A nanobody against a CZB domain-containing protein

A phenylalanine is the only aromatic residue in this site on a CZB domain-containing protein from Ferrimonas balearica. Around it lies a mostly helical surface, rich in alanine and dotted with charged side chains. The structures and binding effects described here are computed predictions, and experiments might show something different.

The target sequence is: MHGAIERNAELGFIETVKMDHLSWKATVYRAAVSGKAEGDMGDHTTCRLGQWYYCGDGRKYHIGKAEFAALEAPHKAVHEFGVAALEAVAEGKPAGSLLLAMEEASDALMQGLDRLVQS

The starting nanobody is: QVQLAESGGGLVQPGGSLRLSCSASGGDFYMAASGWYRQAPGKQRELVASILGYLGRNTNYADSVKGRFTISRDNVEKRVYLEMNNLKPEDTAVYYCNAEYRGDEYWGQGTQVTVSS

Here is the predicted structure of the unmutated complex.
């Protein structure tokens, strides 16, 4: 188990990346409402959570745990559905199903992060 | 290229059950929406059931199958299912799976379901 200082730092990081993804989704919704293209939104490997997961302390301390492994799919899905929604808006196509899927993937990711910190 | 393949069709007696399965291959992306349609000879293709979202919490059914059929989906394994119970002769049709990937719609080739004594 991590010491108290390390656990508190990890809890703070997890809250930070939850906020990162809320902000990321807000950008998706602003672009969808405005109809204006956003710049490079990145993917699930380029955000702070992705860096922590593939290259950082997440991988170092949690690789092999089922709760850690379970984060990848919903995290990838948030980014993929959000980007697809922006692409649909830019092409004048309906984006509602994509935004619904993004929100459900986001909920699954948030719950997965909570499960990891409780494990 | 994304491809959908149905399985689980066949001949069954009235009152029987079948479970249809649809698998997706050739794509990296999760399905935003999936569904089952059917087409009987001489009729238009009609929606049977749909499932929306990443988790599949939003489902819809044709009135003719409500309470008898259940749609489900495993978005990680890219599979869509239709559990069909209390089958009737009027359920006889070719059943088609469809799915939305990255804003585009894809269809399977269909599987025959025949409900006959």
């Amino acid at each position: 188990m991590h010491g108290a200082i390390e656990r508190n730092a990890e809890l703070g990081f997890i809250e930070t990346v939850k906020m990162d993804h809320l902000s990321w989704k807000a950008t998706v919704y602003r672009a969808a409402v405005s109809g204006k293209a956003e710049g490079d939104m990145g993917d699930h490997t380029t955000c702070r959570l992705g860096q922590w997961y593939y290259c950082g302390d997440g991988r170092k301390y949690h690789i092999g745990k089922a709760e850690f492994a379970a984060l990848e799919a919903p995290h990838k899905a948030v980014h993929e559905f959000g980007v697809a929604a922006l692409e649909a808006v830019a092409e004048g196509k309906p984006a509602g199903s994509l935004l619904l899927a993004m929100e459900e993937a986001s909920d699954a990711l948030m719950q997965g992060l909570d499960r990891l910190v409780q494990s | 290229q994304v491809q959908l393949a149905e399985s689980g069709g066949g001949l069954v007696q009235p009152g029987g059950s079948l479970r249809l399965s649809c698998s997706a291959s050739g794509g990296d992306f999760y399905m935003a929406a999936s569904g089952w349609y059917r087409q009987a000879p001489g009729k238009q293709r009609e929606l049977v059931a749909s499932i929306l979202g990443y988790l599949g919490r939003n489902t819809n059914y044709a009135d003719s199958v409500k309470g008898r059929f259940t749609i489900s989906r495993d978005n990680v394994e890219k599979r869509v299912y239709l559990e069909m119970n209390n089958l009737k002769p009027e359920d006889t049709a070719v059943y088609y799976c469809n799915a939305e990937y990255r804003g585009d719609e894809y269809w399977g080739q269909g599987t025959q379901v025949t409900v006959s004594s």

Numbering runs sequentially along each chain, with no antibody scheme. Each candidate is compared with the baseline, the best design so far. Replacements are always in the nanobody and come in pairs, so their separate effects are usually uncertain.

What happens with N58→Q in CDR2 and R102→I in CDR3? Predicted affinity decreases sharply. In the baseline, N58 has no lasting contact, while R102 rests against target A84 and forms a salt bridge with E87. Isoleucine cannot supply that charge, a plausible cost, but the candidate cannot be placed reliably enough to check.

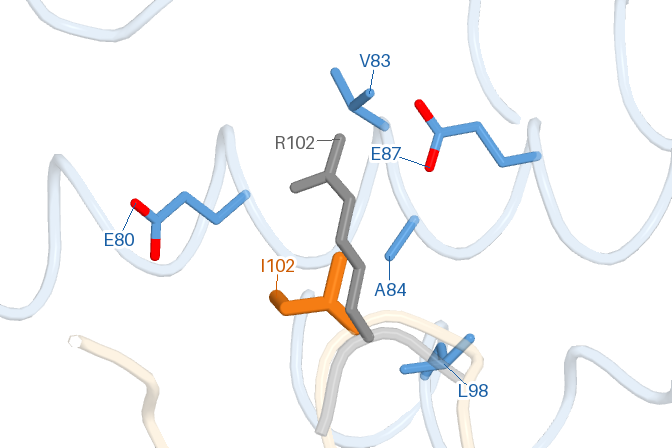
R102→I is shown near target A84 and E87, with the old side chain gray, the new one orange and target residues blue. Dashes in these pictures mark polar contacts in a single prediction; a bond that most other predictions lack is treated as absent in the text.

How does the nanobody fare with G53→Y in CDR2 and D104→Q in CDR3? It is a much poorer predicted binder. G53 only grazes target L100, A101 and E104, and the nanobody's D104 pairs with target K93. Crowding by tyrosine or loss of the charge could be responsible, though the candidate's position on the target is uncertain.

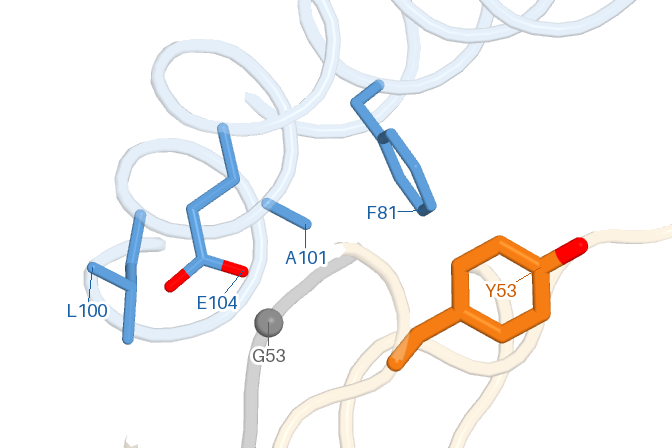
G53→Y is shown near target L100, A101 and E104, with the candidate laid onto the baseline's pose.

What about Y30→K in CDR1 with L55→F in CDR2? Predicted affinity is lower. Y30 lies across target A73, K76, A77 and F81, the site's phenylalanine, whereas lysine only brushes F81. The neighboring F29 also leaves target E80. F55 keeps L55's contact with target E104 and adds A108, but lacks its backbone hydrogen bond. A flexible, charged chain seems a poor substitute for a ring over this largely nonpolar patch.

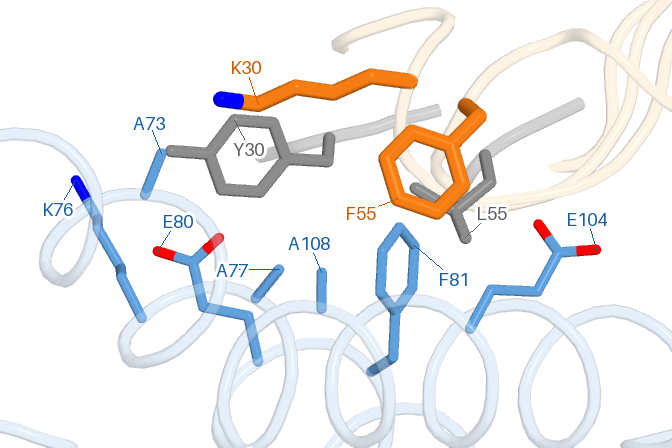
Y30→K and L55→F are shown with target A73, K76, A77, E80, F81, E104 and A108.

What do Y30→F and L55→Y do at the same positions? Predicted affinity increases, and this candidate becomes the baseline. F30 keeps the tyrosine's contacts and adds target E80, including a backbone hydrogen bond. Y55 retains leucine's contact and backbone bond with target E104, settles against A108, and hydrogen bonds to D107 and the backbone of A108. Its ring and hydroxyl appear to suit a spot that is partly nonpolar and partly acidic.

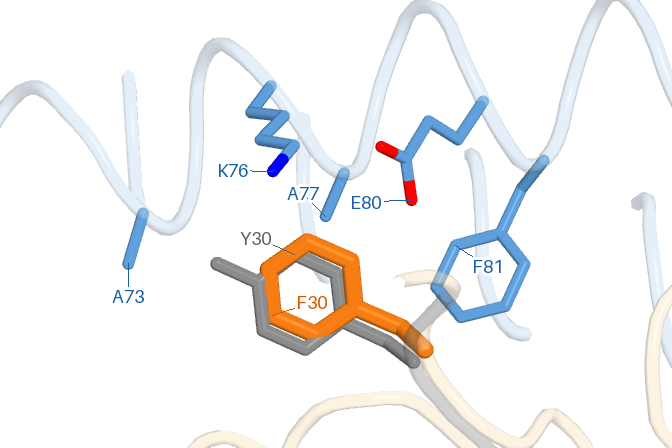
Y30→F is shown with target A73, K76, A77, E80 and F81.

How do M31→F in CDR1 and G103→A in CDR3 affect the design? The pair is predicted to be beneficial, and both join the baseline. Position 31 only skims target F81 before and after. G103 grazes target K93 and L98, while alanine's methyl sits against A88, and the nanobody's E100 gains contact with L98. This closer fit may outweigh two apparent costs: F30 loses its backbone bond to E80, and the nanobody's D104 approaches the like-charged target E91.

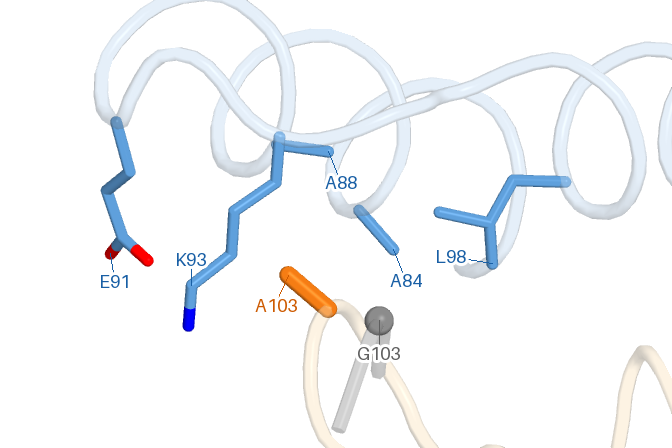
G103→A is shown with target A88, E91, K93 and L98.

What follows from D28→Y in CDR1 and Y55→P in CDR2? Predicted affinity is far lower. D28's salt bridge with target K76 disappears, as do Y55's interactions with E104, D107 and A108, and neither new residue holds a contact. Proline lacks both a hydroxyl and a backbone NH, so it cannot donate hydrogen bonds. The nanobody's A32, Y54 and E100 also lose contacts, suggesting wider loosening.

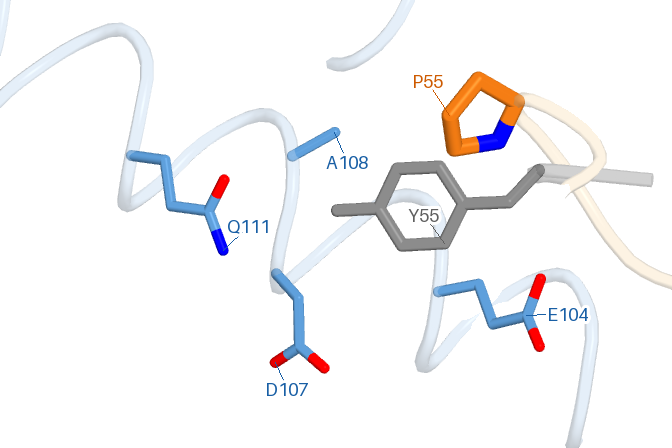
Y55→P is shown with target E104, D107, A108 and Q111.

And F30→W with Y55→H? The result is a poorer predicted binder. Of F30's patch on the target, tryptophan retains only F81, perhaps because its larger ring fits less well. Histidine keeps the contact and backbone bond with target E104 but misses D107 and A108. A new contact between A103 and target E87 does not appear to compensate.

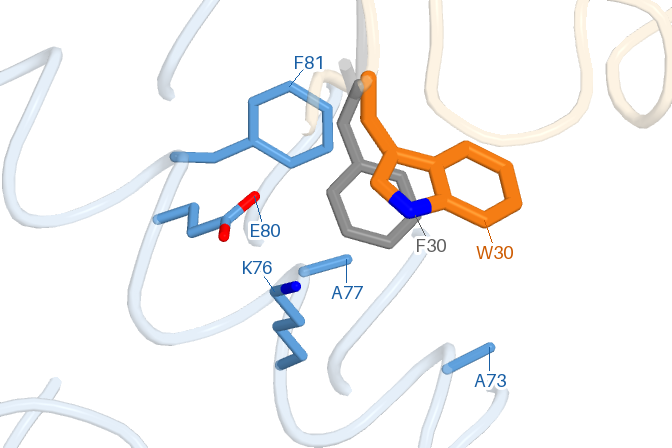
F30→W is shown with target A73, K76, A77, E80 and F81.

What is the effect of F31→N and A103→L? Predicted affinity decreases greatly. These replace a ring that skims target F81 with a polar group, and the methyl against target A88 with a branched chain. No dependable binding arrangement emerges, so contacts cannot explain the result.

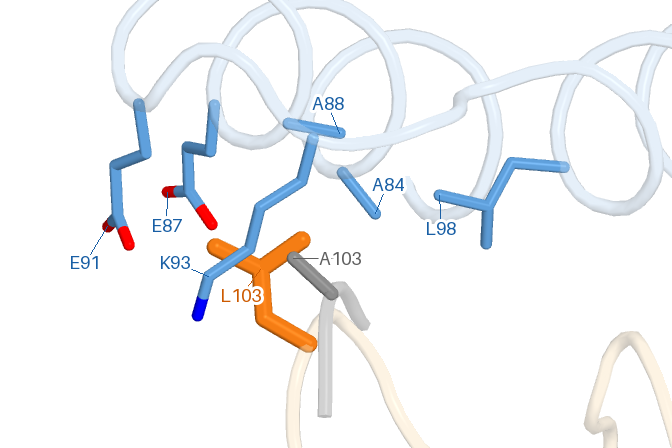
A103→L is shown near target E87, A88 and E91.

What comes of A32→G in CDR1 and G56→A in CDR2? The pair is predicted to be roughly neutral, and the baseline stays. A32 nestles against target F81, S97 and L98, while glycine only brushes F81. Position 56 grazes target E104 either way. Y54 loses target F81 and A103 gains E87. Those contacts with F81 may be individually dispensable, or the gain may offset them.

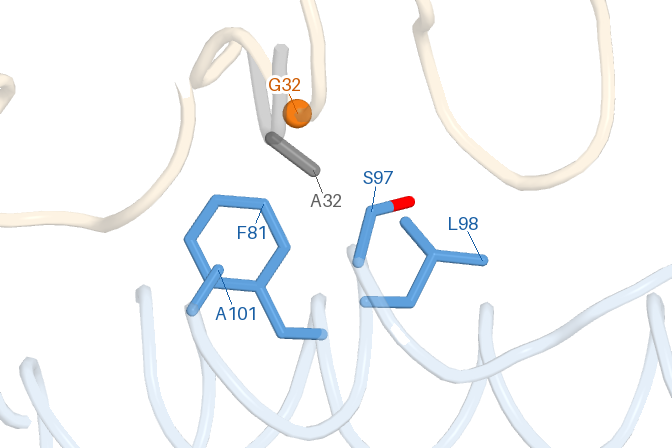
A32→G is shown with target F81, S97, L98 and A101.

How does the design respond to F31→W and G56→L? It becomes a far poorer predicted binder. Tryptophan makes no more of target F81 than phenylalanine does, and leucine loses glycine's faint touch on E104. Y54 comes away from target F81 and A101. Added bulk may disturb the loops, though these modest contact changes do not fully explain so large a drop.

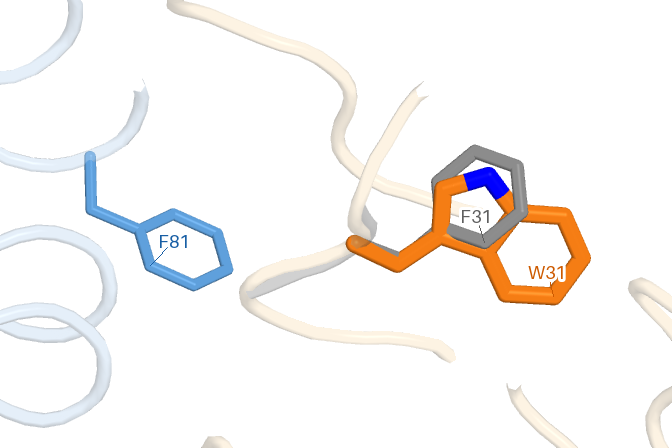
F31→W is shown beside target F81.

What happens when Y55→W accompanies A103→L? The combination is predicted to be strongly deleterious. W55 still meets target E104 and A108 and hydrogen bonds to E104, but lacks tyrosine's bonds to D107 and the A108 backbone. L103 reaches beyond target A88 to E87 and E91, putting a greasy chain against acids. Y54 and E100 lose target F81 and L98, respectively. Touching more residues need not mean fitting better.

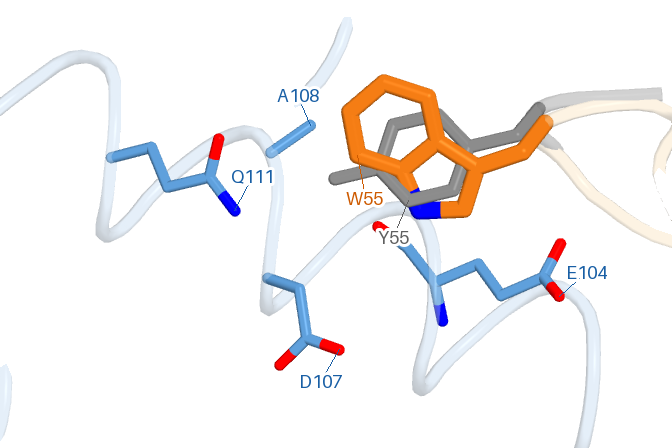
Y55→W is shown with target E104, D107, A108 and Q111.

What about Y54→I in CDR2 with E100→Q in CDR3? Predicted affinity is much lower. Y54 spans target P74, A77, F81, A101, E104, A105 and A108. Isoleucine keeps the backbone bond to E104 but no longer reaches P74, A77 or A108. Q100 stays against target L98 without E100's hydrogen bond to S97, and F30 slips off A73, K76 and A77. Small target side chains probably leave room that a broad ring fills well.

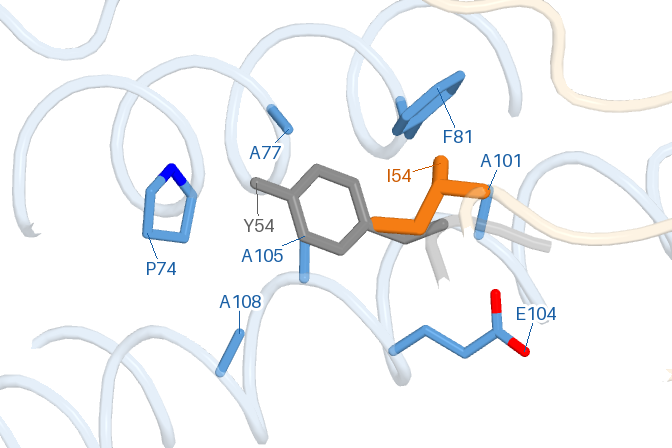
Y54→I is shown with target P74, A77, F81, A101, E104, A105 and A108.

How do G53→F and Y54→H work out in CDR2? Predicted affinity decreases steeply. Where glycine makes only glancing contact, F53 occupies part of Y54's former patch: target A77, F81, A101 and A105. H54 merely grazes target E104. Y55 loses its backbone bond to E104 and its bond to D107, and A32 leaves S97. The loop appears to rearrange at the expense of its hydrogen bonds.

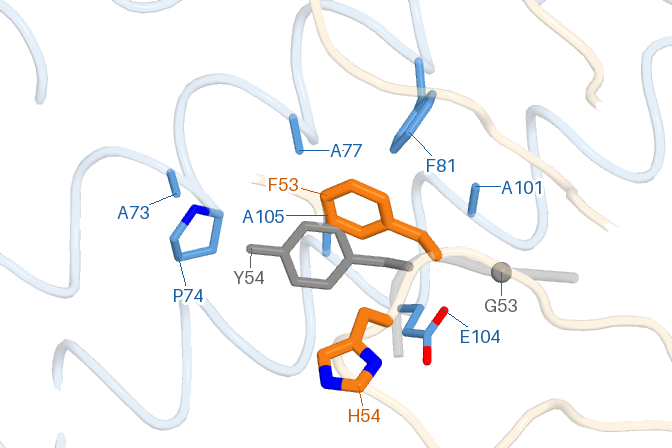
G53→F and Y54→H are shown with target A77, F81, A101, E104 and A105.

What if Y55→L and A103→G restore the starting residues at those positions? Predicted affinity is lower. Leucine holds target E104 but gives up D107 and A108. Glycine leaves target A88, E100 loses L98, and easing the like-charge encounter with E91 is apparently not enough. Since F30 and F31 remain, at least one of Y55 and A103 seems to contribute to the baseline's advantage.

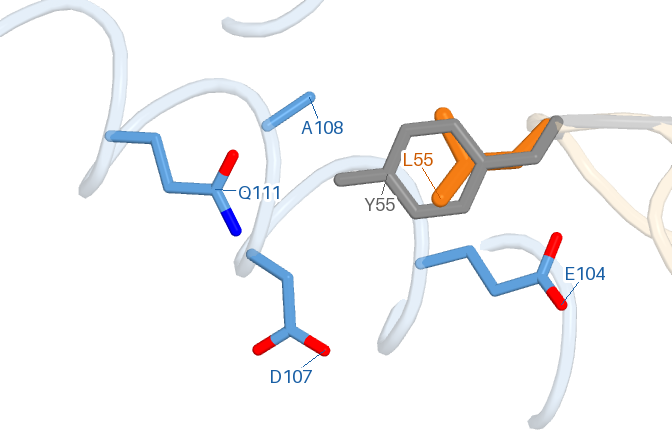
Y55→L is shown with target E104, D107, A108 and Q111.

What results from G56→S and R102→Y? This is a much poorer predicted binder. Serine loses glycine's light contact with target E104, and tyrosine trades the E87 salt bridge for contact with A84. The interface shifts: L52 meets target S97, A103 meets K93 and Y55 bonds to the E104 backbone, while F30, Y54 and E100 lose E80, F81 and L98, respectively. As with isoleucine at 102, the missing positive charge is a likely factor.

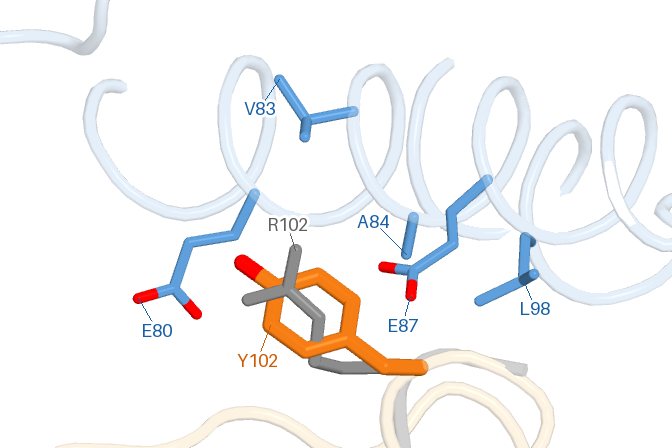
R102→Y is shown with target A84 and E87.

How does A32→I with Y55→D compare? Predicted affinity is far lower. The candidate has no trustworthy placement, so any explanation is tentative. Isoleucine could crowd A32's space among target F81, S97 and L98, while aspartate would bring a negative charge to Y55's place beside target E104 and D107.

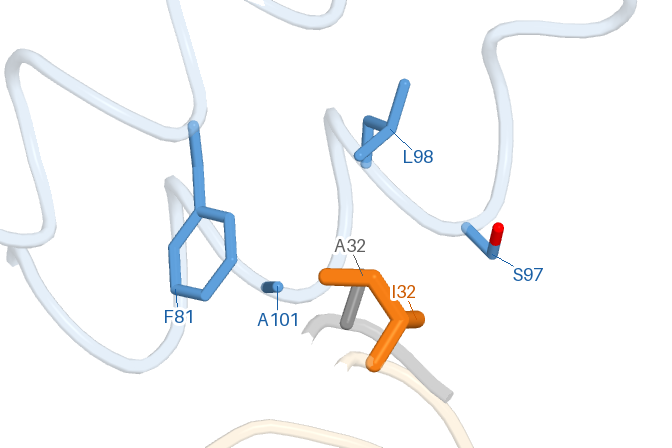
A32→I is shown near target F81, S97, L98 and A101.

The best design carries Y30→F, M31→F, L55→Y and G103→A. It is a far better predicted binder than the start, with moderate confidence in the modelled interface.

Its sequence is: QVQLAESGGGLVQPGGSLRLSCSASGGDFFFAASGWYRQAPGKQRELVASILGYYGRNTNYADSVKGRFTISRDNVEKRVYLEMNNLKPEDTAVYYCNAEYRADEYWGQGTQVTVSS

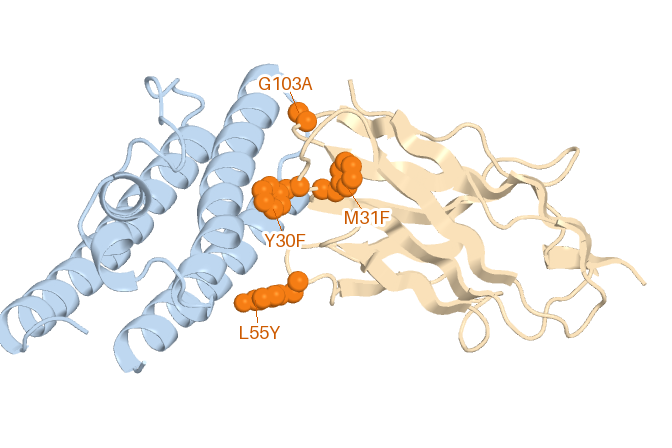
The final complex shows the target in pale blue, the nanobody in pale orange and the side chains that differ from the start as orange spheres.

For this target, the predictions favor aromatic rings over the alanine-rich surface around F81: phenylalanine at nanobody position 30 and tyrosine at 54. They also favor tyrosine at 55, the only residue tried there that hydrogen bonds to target D107. Small residues appear to suit 32, 53, 56 and 103, with alanine at 103 meeting target A88. F31 is retained without a clear interface role.

Around this core, the favored design pairs nanobody D28, R102 and D104 with target K76, E87 and K93, respectively, and hydrogen bonds E100 to target S97. The predictions argue against removing those charges, enlarging the small positions, or exchanging the rings at 30, 54 and 55 for larger, shorter or charged side chains, though each preference is inferred from paired replacements.